Biochemist: The target is a HEAT repeat domain-containing protein from Bacillota: MEQHDLSKIQKLQEKGKSDKIIKYLSSSDDTVVVAALEALSRIKDEDSVNSIAHMIDNPDPKIRVEAAKALGSIGTEYAKTYLLHRLNAEQDETVKAAIKEALHTLAEHH

The starting binder is a nanobody, numbered sequentially along its chain: QLQLVESGGGLVQPGGSLRLSCEASGFISSISVDYWYRQAPGKQRELVAMIFSDGETLYADSVKGRFTISRDNAKNTVYLQMNSLRPEDTAIYYCAKLELVRGSIYKYWGKGTPVTVSS

Predicted structure:
Amino acid sequence: MEQHDLSKIQKLQEKGKSDKIIKYLSSSDDTVVVAALEALSRIKDEDSVNSIAHMIDNPDPKIRVEAAKALGSIGTEYAKTYLLHRLNAEQDETVKAAIKEALHTLAEHH
Amino acid sequence: QLQLVESGGGLVQPGGSLRLSCEASGFISSISVDYWYRQAPGKQRELVAMIFSDGETLYADSVKGRFTISRDNAKNTVYLQMNSLRPEDTAIYYCAKLELVRGSIYKYWGKGTPVTVSS
């Protein structure tokens, strides 16, 4: 089941089907959610960026970490905005570290 | 609007020290990140150090243990203390600031201060 979903997400990414990948963000399997976040971060269209940004406010800190990583890999001004805004309000030390690392990655690439 | 002005660059011998300053004037957001970058002749600009609003710092590997970024909020000034300087540290040093203001992000750059490490 998990490997079927992962293979399907990769095929959807290759076709740029962000609308279908976004539905996997509601999966109860964290591995599937992470794969969807990574795929959306490579497509980088408006819907992908907005859906990843919404996940930065997810109640599960593990999901917020993965959303921060995805925003860091996108490299857009919108990604910087969401990361900096969330950092100011974030209280989980692991999530803070992930956001700071994402901002560091963005700073290295301008 | 925000302006950044670097100072403190100059000529120094290998093993010496310099302290760079970056003074900010204008509107300063409490939600920001400060940076030092450098650019040597013929090379790409590279990140040297960054400091977050909570005081945490990050450094490029090439300067860890030798350079220290710090901030004096009362003076709106960011510093780069450079110790154990090497000829490969020769570059124009730029400060930069990323600010979040009313949901928008702005990045500001100073004009640079040159540092030469040479006998």

Structural biologist: Every structure and binding outcome here is predicted rather than measured.

Biochemist: The binder's Phe52, in CDR2, rests against the target's Lys100 and Leu103. If you tried F52L, what outcome for binding would you anticipate?

Structural biologist: A large predicted decline, so the starting design remains the incumbent. No reliable bound arrangement emerges. Leucine is hydrophobic too, which suggests that the ring's size or flat shape matters.

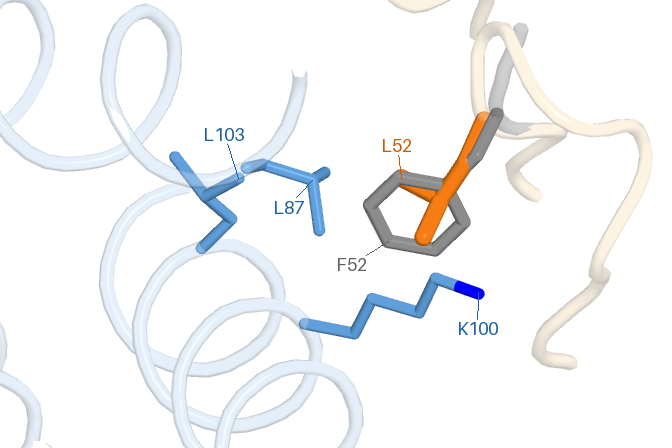
F52L overlaid on the incumbent's pose, with the old side chain gray, the new one orange, and target Leu87, Lys100 and Leu103 blue. Each close-up shows one of several predicted models, with close polar atoms joined by dashes; the description keeps to bonds found in a majority of the models.

Biochemist: Tell me what F52E, which puts an acid at that same spot, does to affinity.

Structural biologist: It lowers predicted affinity sharply, and the binder cannot be placed with confidence. Glutamate could in principle pair with target Lys100, but probably makes a poor neighbour for target Leu103.

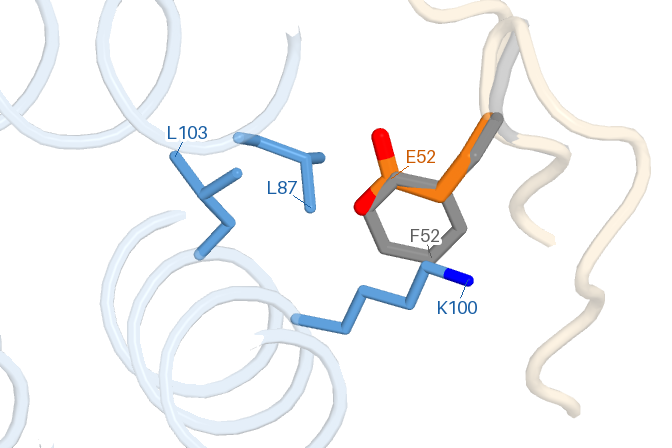
F52E overlaid on the incumbent's pose, beside target Leu87, Lys100 and Leu103.

Biochemist: Explain briefly how F52M, with its flexible, nonpolar side chain, changes binding.

Structural biologist: It severely erodes modelled binding, again leaving no trustworthy complex. Even an adaptable hydrophobic chain seems unable to stand in for the ring, so Phe52 stays.

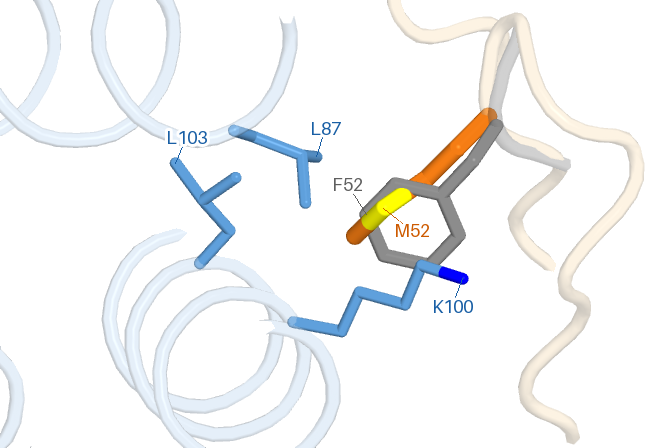
F52M overlaid on the incumbent's pose, beside target Leu87, Lys100 and Leu103.

Biochemist: The binder's Leu58, also in CDR2, touches target His104. Does L58K tend to improve or spoil binding?

Structural biologist: It is predicted to improve it, and this design becomes the incumbent. Lys58 still touches target His104, adds contact with Lys100 and forms a salt bridge to Glu101. Its long hydrocarbon stem probably does leucine's job while the charged tip reaches the acid.

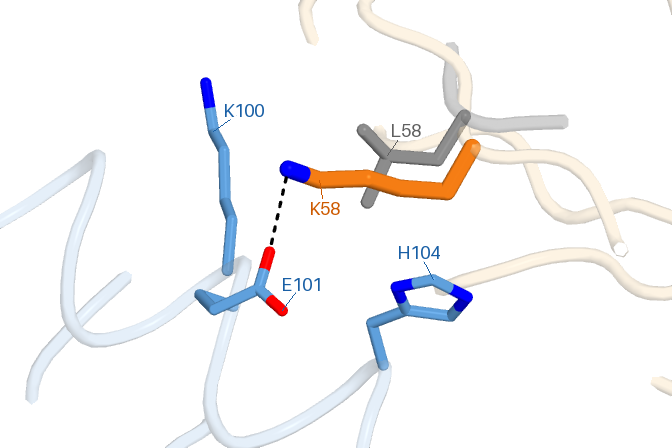
L58K with target Lys100, Glu101 and His104.

Biochemist: Nearby in CDR2, Glu56 forms a salt bridge with target Lys100. Describe the expected binding consequence of E56R.

Structural biologist: Decline. The predicted loss is large, with no dependable binding pose, so Glu56 is kept. Reversing the charge likely turns attraction to that lysine into repulsion.

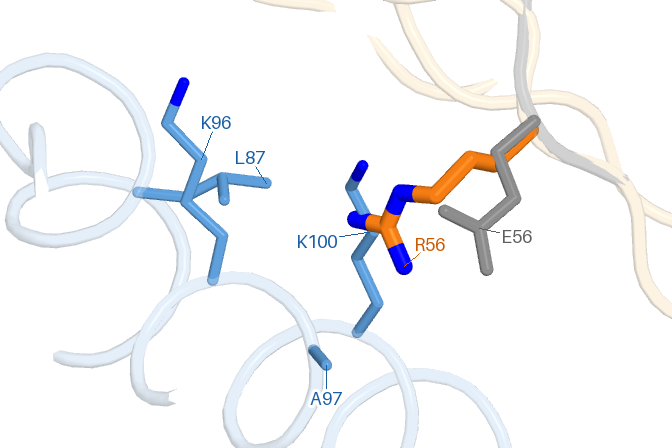
E56R overlaid on the incumbent's pose, beside target Leu87, Lys96, Ala97 and Lys100.

Biochemist: In CDR3, Ile105 lies against target Thr81 and Leu84. Weaker or stronger: the binder with I105A?

Structural biologist: Stronger, by prediction, so I105A joins L58K in the incumbent. Ala105 gives up target Leu84 but touches Lys80 and Thr81, and gains a backbone hydrogen bond with Thr81. In the binder's framework, Tyr37 picks up contact with target His110, and Arg45 a backbone hydrogen bond with it. The smaller side chain may let the loop settle closer to the target helix.

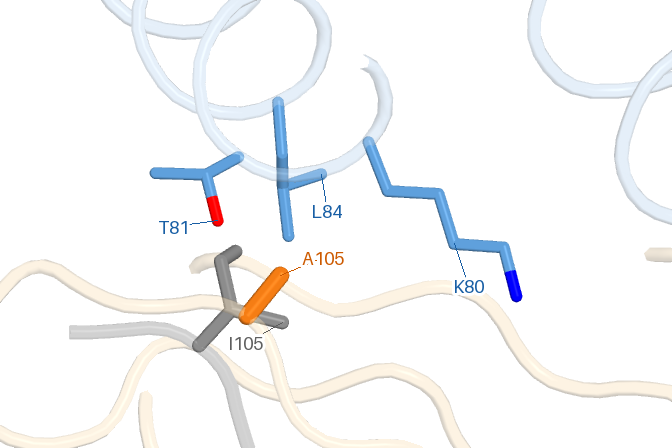
I105A with target Lys80, Thr81 and Leu84.

Biochemist: Glu99 in CDR3 only grazes target Leu84. What would you anticipate from E99Y?

Structural biologist: A decline in computed binding, so the incumbent stands. Tyr99 makes the same marginal contact, and the contacts don't explain the loss.

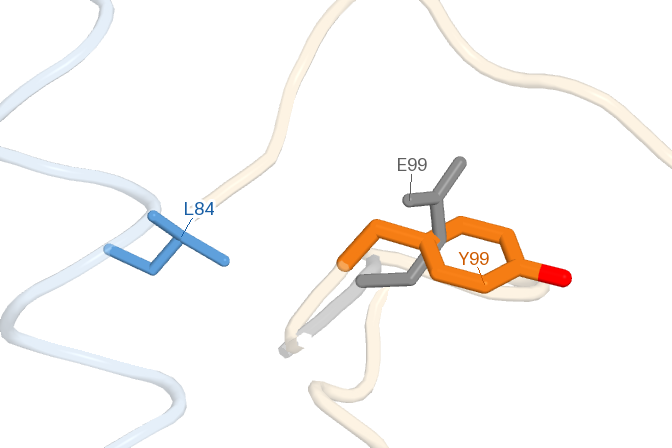
E99Y with target Leu84.

Biochemist: The binder's Lys107, in CDR3, sits near another positive charge, target Lys80. Tell me what K107D does to affinity.

Structural biologist: It raises predicted affinity, and the incumbent becomes L58K+I105A+K107D. Asp107 forms a salt bridge with target Lys80 and a hydrogen bond to His110. It also lies near the target's negatively charged Glu77, but replacing repulsion with attraction at Lys80 apparently helps outweigh that cost.

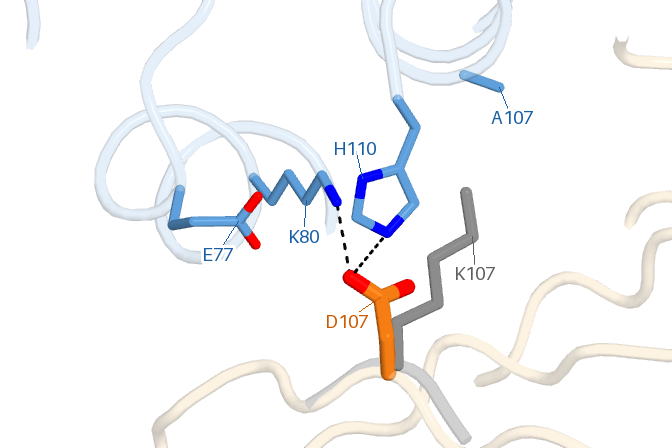
K107D with target Glu77, Lys80, Ala107 and His110.

Biochemist: In this incumbent, Phe52 still leans on target Lys100 and Leu103. How does F52N change binding?

Structural biologist: It erodes predicted binding badly and is set aside. There is no convincing pose to inspect, but a small polar amide presumably cannot cover the nonpolar surface that the ring does.

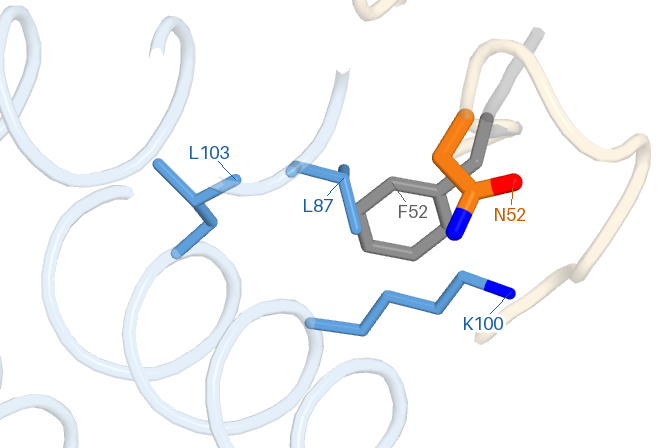
F52N overlaid on the incumbent's pose, beside target Leu87, Lys100 and Leu103.

Biochemist: The binder's Leu100, in CDR3, contacts target Leu84 and His85. Does the L100I substitution tend to improve or spoil binding?

Structural biologist: It seems to do neither in the predictions, so leucine stays. Isoleucine meets the same residues, suggesting that this patch cares little about where the side chain branches.

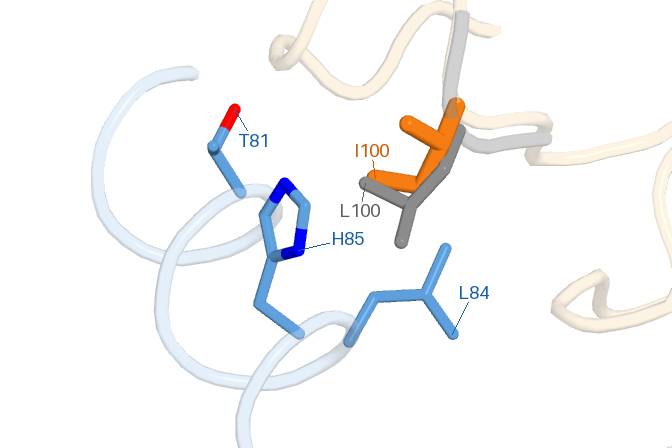
L100I with target Thr81, Leu84 and His85.

Biochemist: Leu98 in CDR3 nestles against target Lys80 and Leu84. Give me a verdict on the expected consequence of L98Q.

Structural biologist: Decline. Modelled binding falls a long way, and the incumbent holds. Gln98 keeps contact with target Lys80 but loses Leu84. The binder's Ile31 also comes off Leu84, and Ala105 loses its hydrogen bond with target Thr81. A polar group here seems to unsettle a whole hydrophobic cluster.

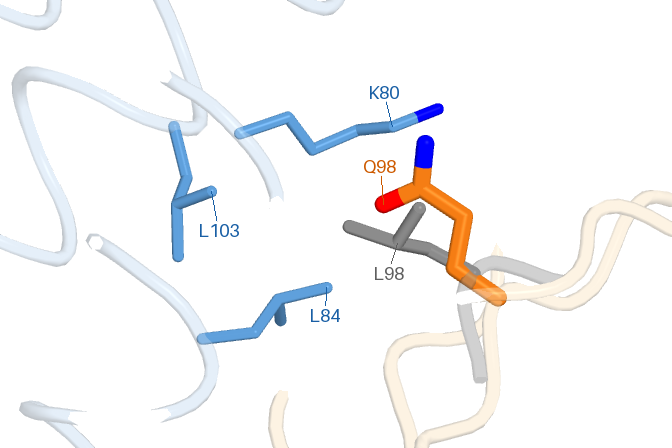
L98Q with target Lys80, Leu84 and Leu103.

Biochemist: Ser104 in CDR3 just brushes target Thr81. Weaker or stronger with S104T?

Structural biologist: Neither, as modelled, so serine remains. Thr104 hardly reaches that residue either, and its extra methyl group probably finds little to engage.

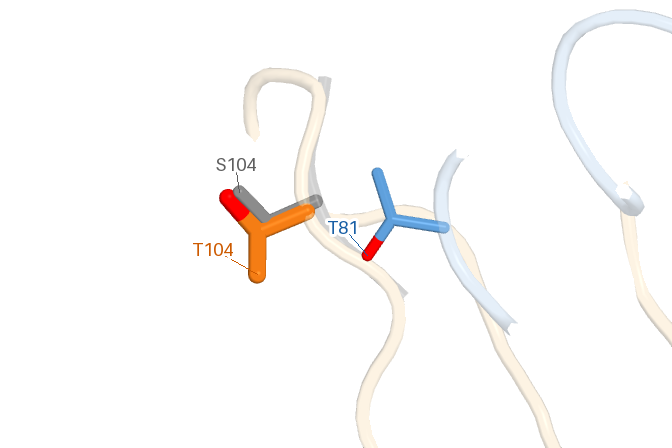
S104T with target Thr81.

Biochemist: Return to the binder's Leu98, against target Lys80 and Leu84. If you tried L98D, what would you anticipate?

Structural biologist: A predicted decline, so Leu98 is retained. Asp98 touches target Lys80 and forms a salt bridge with it, while the binder's Met50 gains contact with target Leu103. However, both position 98 and Ile31 lose target Leu84, and Ala105 loses its contact with target Lys80 and its hydrogen bond with Thr81. The salt bridge may explain why aspartate fares less badly than glutamine, but it apparently cannot replace the hydrophobic packing.

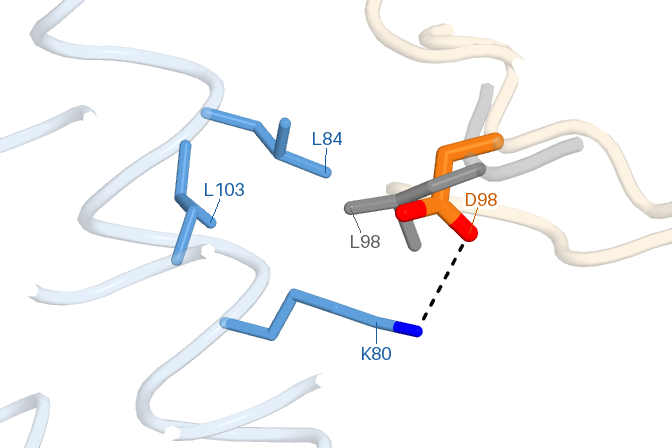
L98D with target Lys80, Leu84 and Leu103.

Biochemist: L100F puts a ring where the binder's leucine meets target Leu84 and His85. What does that do to affinity?

Structural biologist: It leaves computed affinity about the same, and the incumbent is unchanged. Phe100 keeps both partners. With leucine, isoleucine and phenylalanine faring alike, this site appears to accept hydrophobic groups of varied shape.

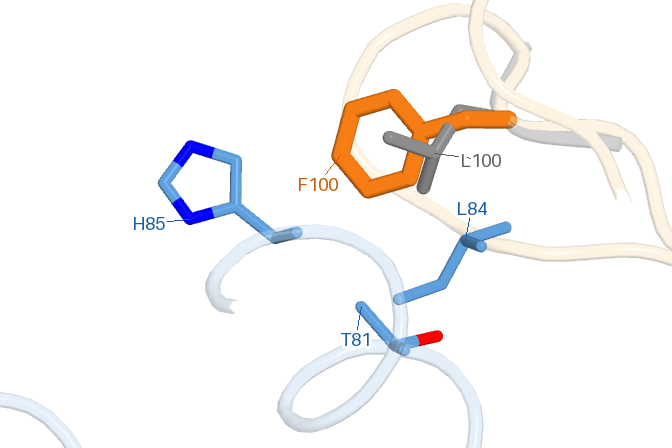
L100F with target Thr81, Leu84 and His85.

Biochemist: S104G removes the binder side chain that skims target Thr81. Explain briefly how it changes binding.

Structural biologist: It leaves predicted binding essentially as is, and isn't carried forward. Gly104 stays at the fringe of target Thr81, while the binder's Ala105 loses contact with target Lys80 at no evident cost. The serine side chain probably contributes little.

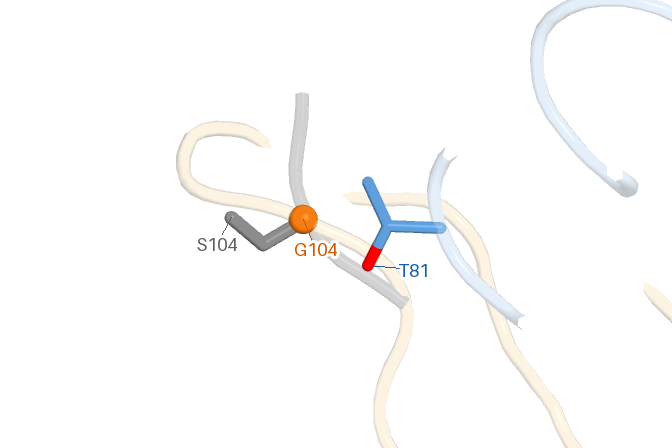
S104G with target Thr81.

Biochemist: With L58K+I105A+K107D in place, does F52E, replacing the ring against target Lys100 and Leu103, tend to improve or spoil binding?

Structural biologist: It is predicted to spoil it severely, as it does in the starting design, and no credible complex emerges. The incumbent stands. Its gains elsewhere apparently cannot make up for exchanging that ring for a charge.

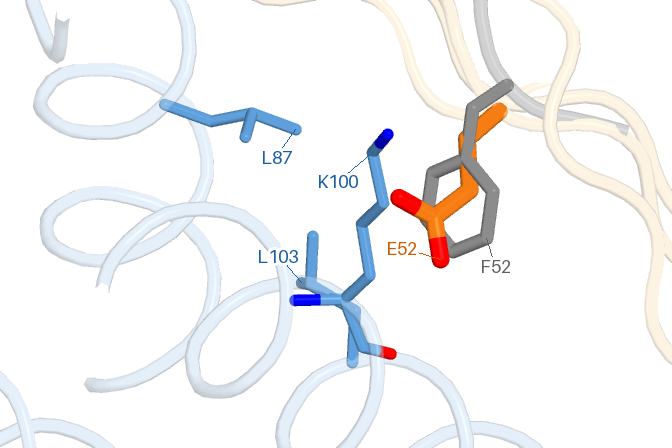
F52E overlaid on the L58K+I105A+K107D pose, beside target Leu87, Lys100 and Leu103.

Biochemist: Which design ranks highest overall?

Structural biologist: L58K+I105A+K107D, whose predicted binding is far better than that of the starting design, although confidence in its modelled interface is only moderate.

Its sequence is: QLQLVESGGGLVQPGGSLRLSCEASGFISSISVDYWYRQAPGKQRELVAMIFSDGETKYADSVKGRFTISRDNAKNTVYLQMNSLRPEDTAIYYCAKLELVRGSAYDYWGKGTPVTVSS

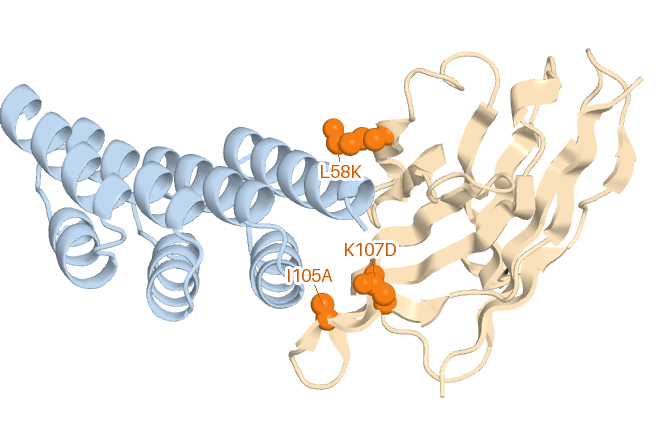
The whole complex, with the target pale blue, the binder pale orange and the side chains from L58K+I105A+K107D as orange spheres.

Biochemist: What does this target want from a binder?

Structural biologist: The predictions favor hydrophobic anchors on two helical stretches, with complementary charges around them. Along the target stretch from Lys100 to Glu108, they favor phenylalanine at binder position 52, against target Lys100 and Leu103. Beside it they favor an acid at 56 for target Lys100, and lysine at 58 to lie along target His104 and reach Glu101. The binder's Tyr35, Tyr37, Leu47, Met50 and Asp54 also contact this stretch, but no substitution tests their importance.

Along the target stretch from Glu77 to Asn88, the predictions favor leucine at binder position 98, sharing target Leu84 with the binder's Ile31. They prefer a small alanine to isoleucine at 105, and aspartate to lysine at 107, facing target Lys80. Binder position 100 accepts leucine, isoleucine or phenylalanine, and 104 accepts serine, threonine or glycine.

They argue against replacing Phe52, even with leucine or methionine, and against arginine at 56, a polar or acidic residue at 98, and tyrosine at 99. A new salt bridge appears to help when the existing packing survives, as at 58, but not when it costs a hydrophobic anchor, as at 98.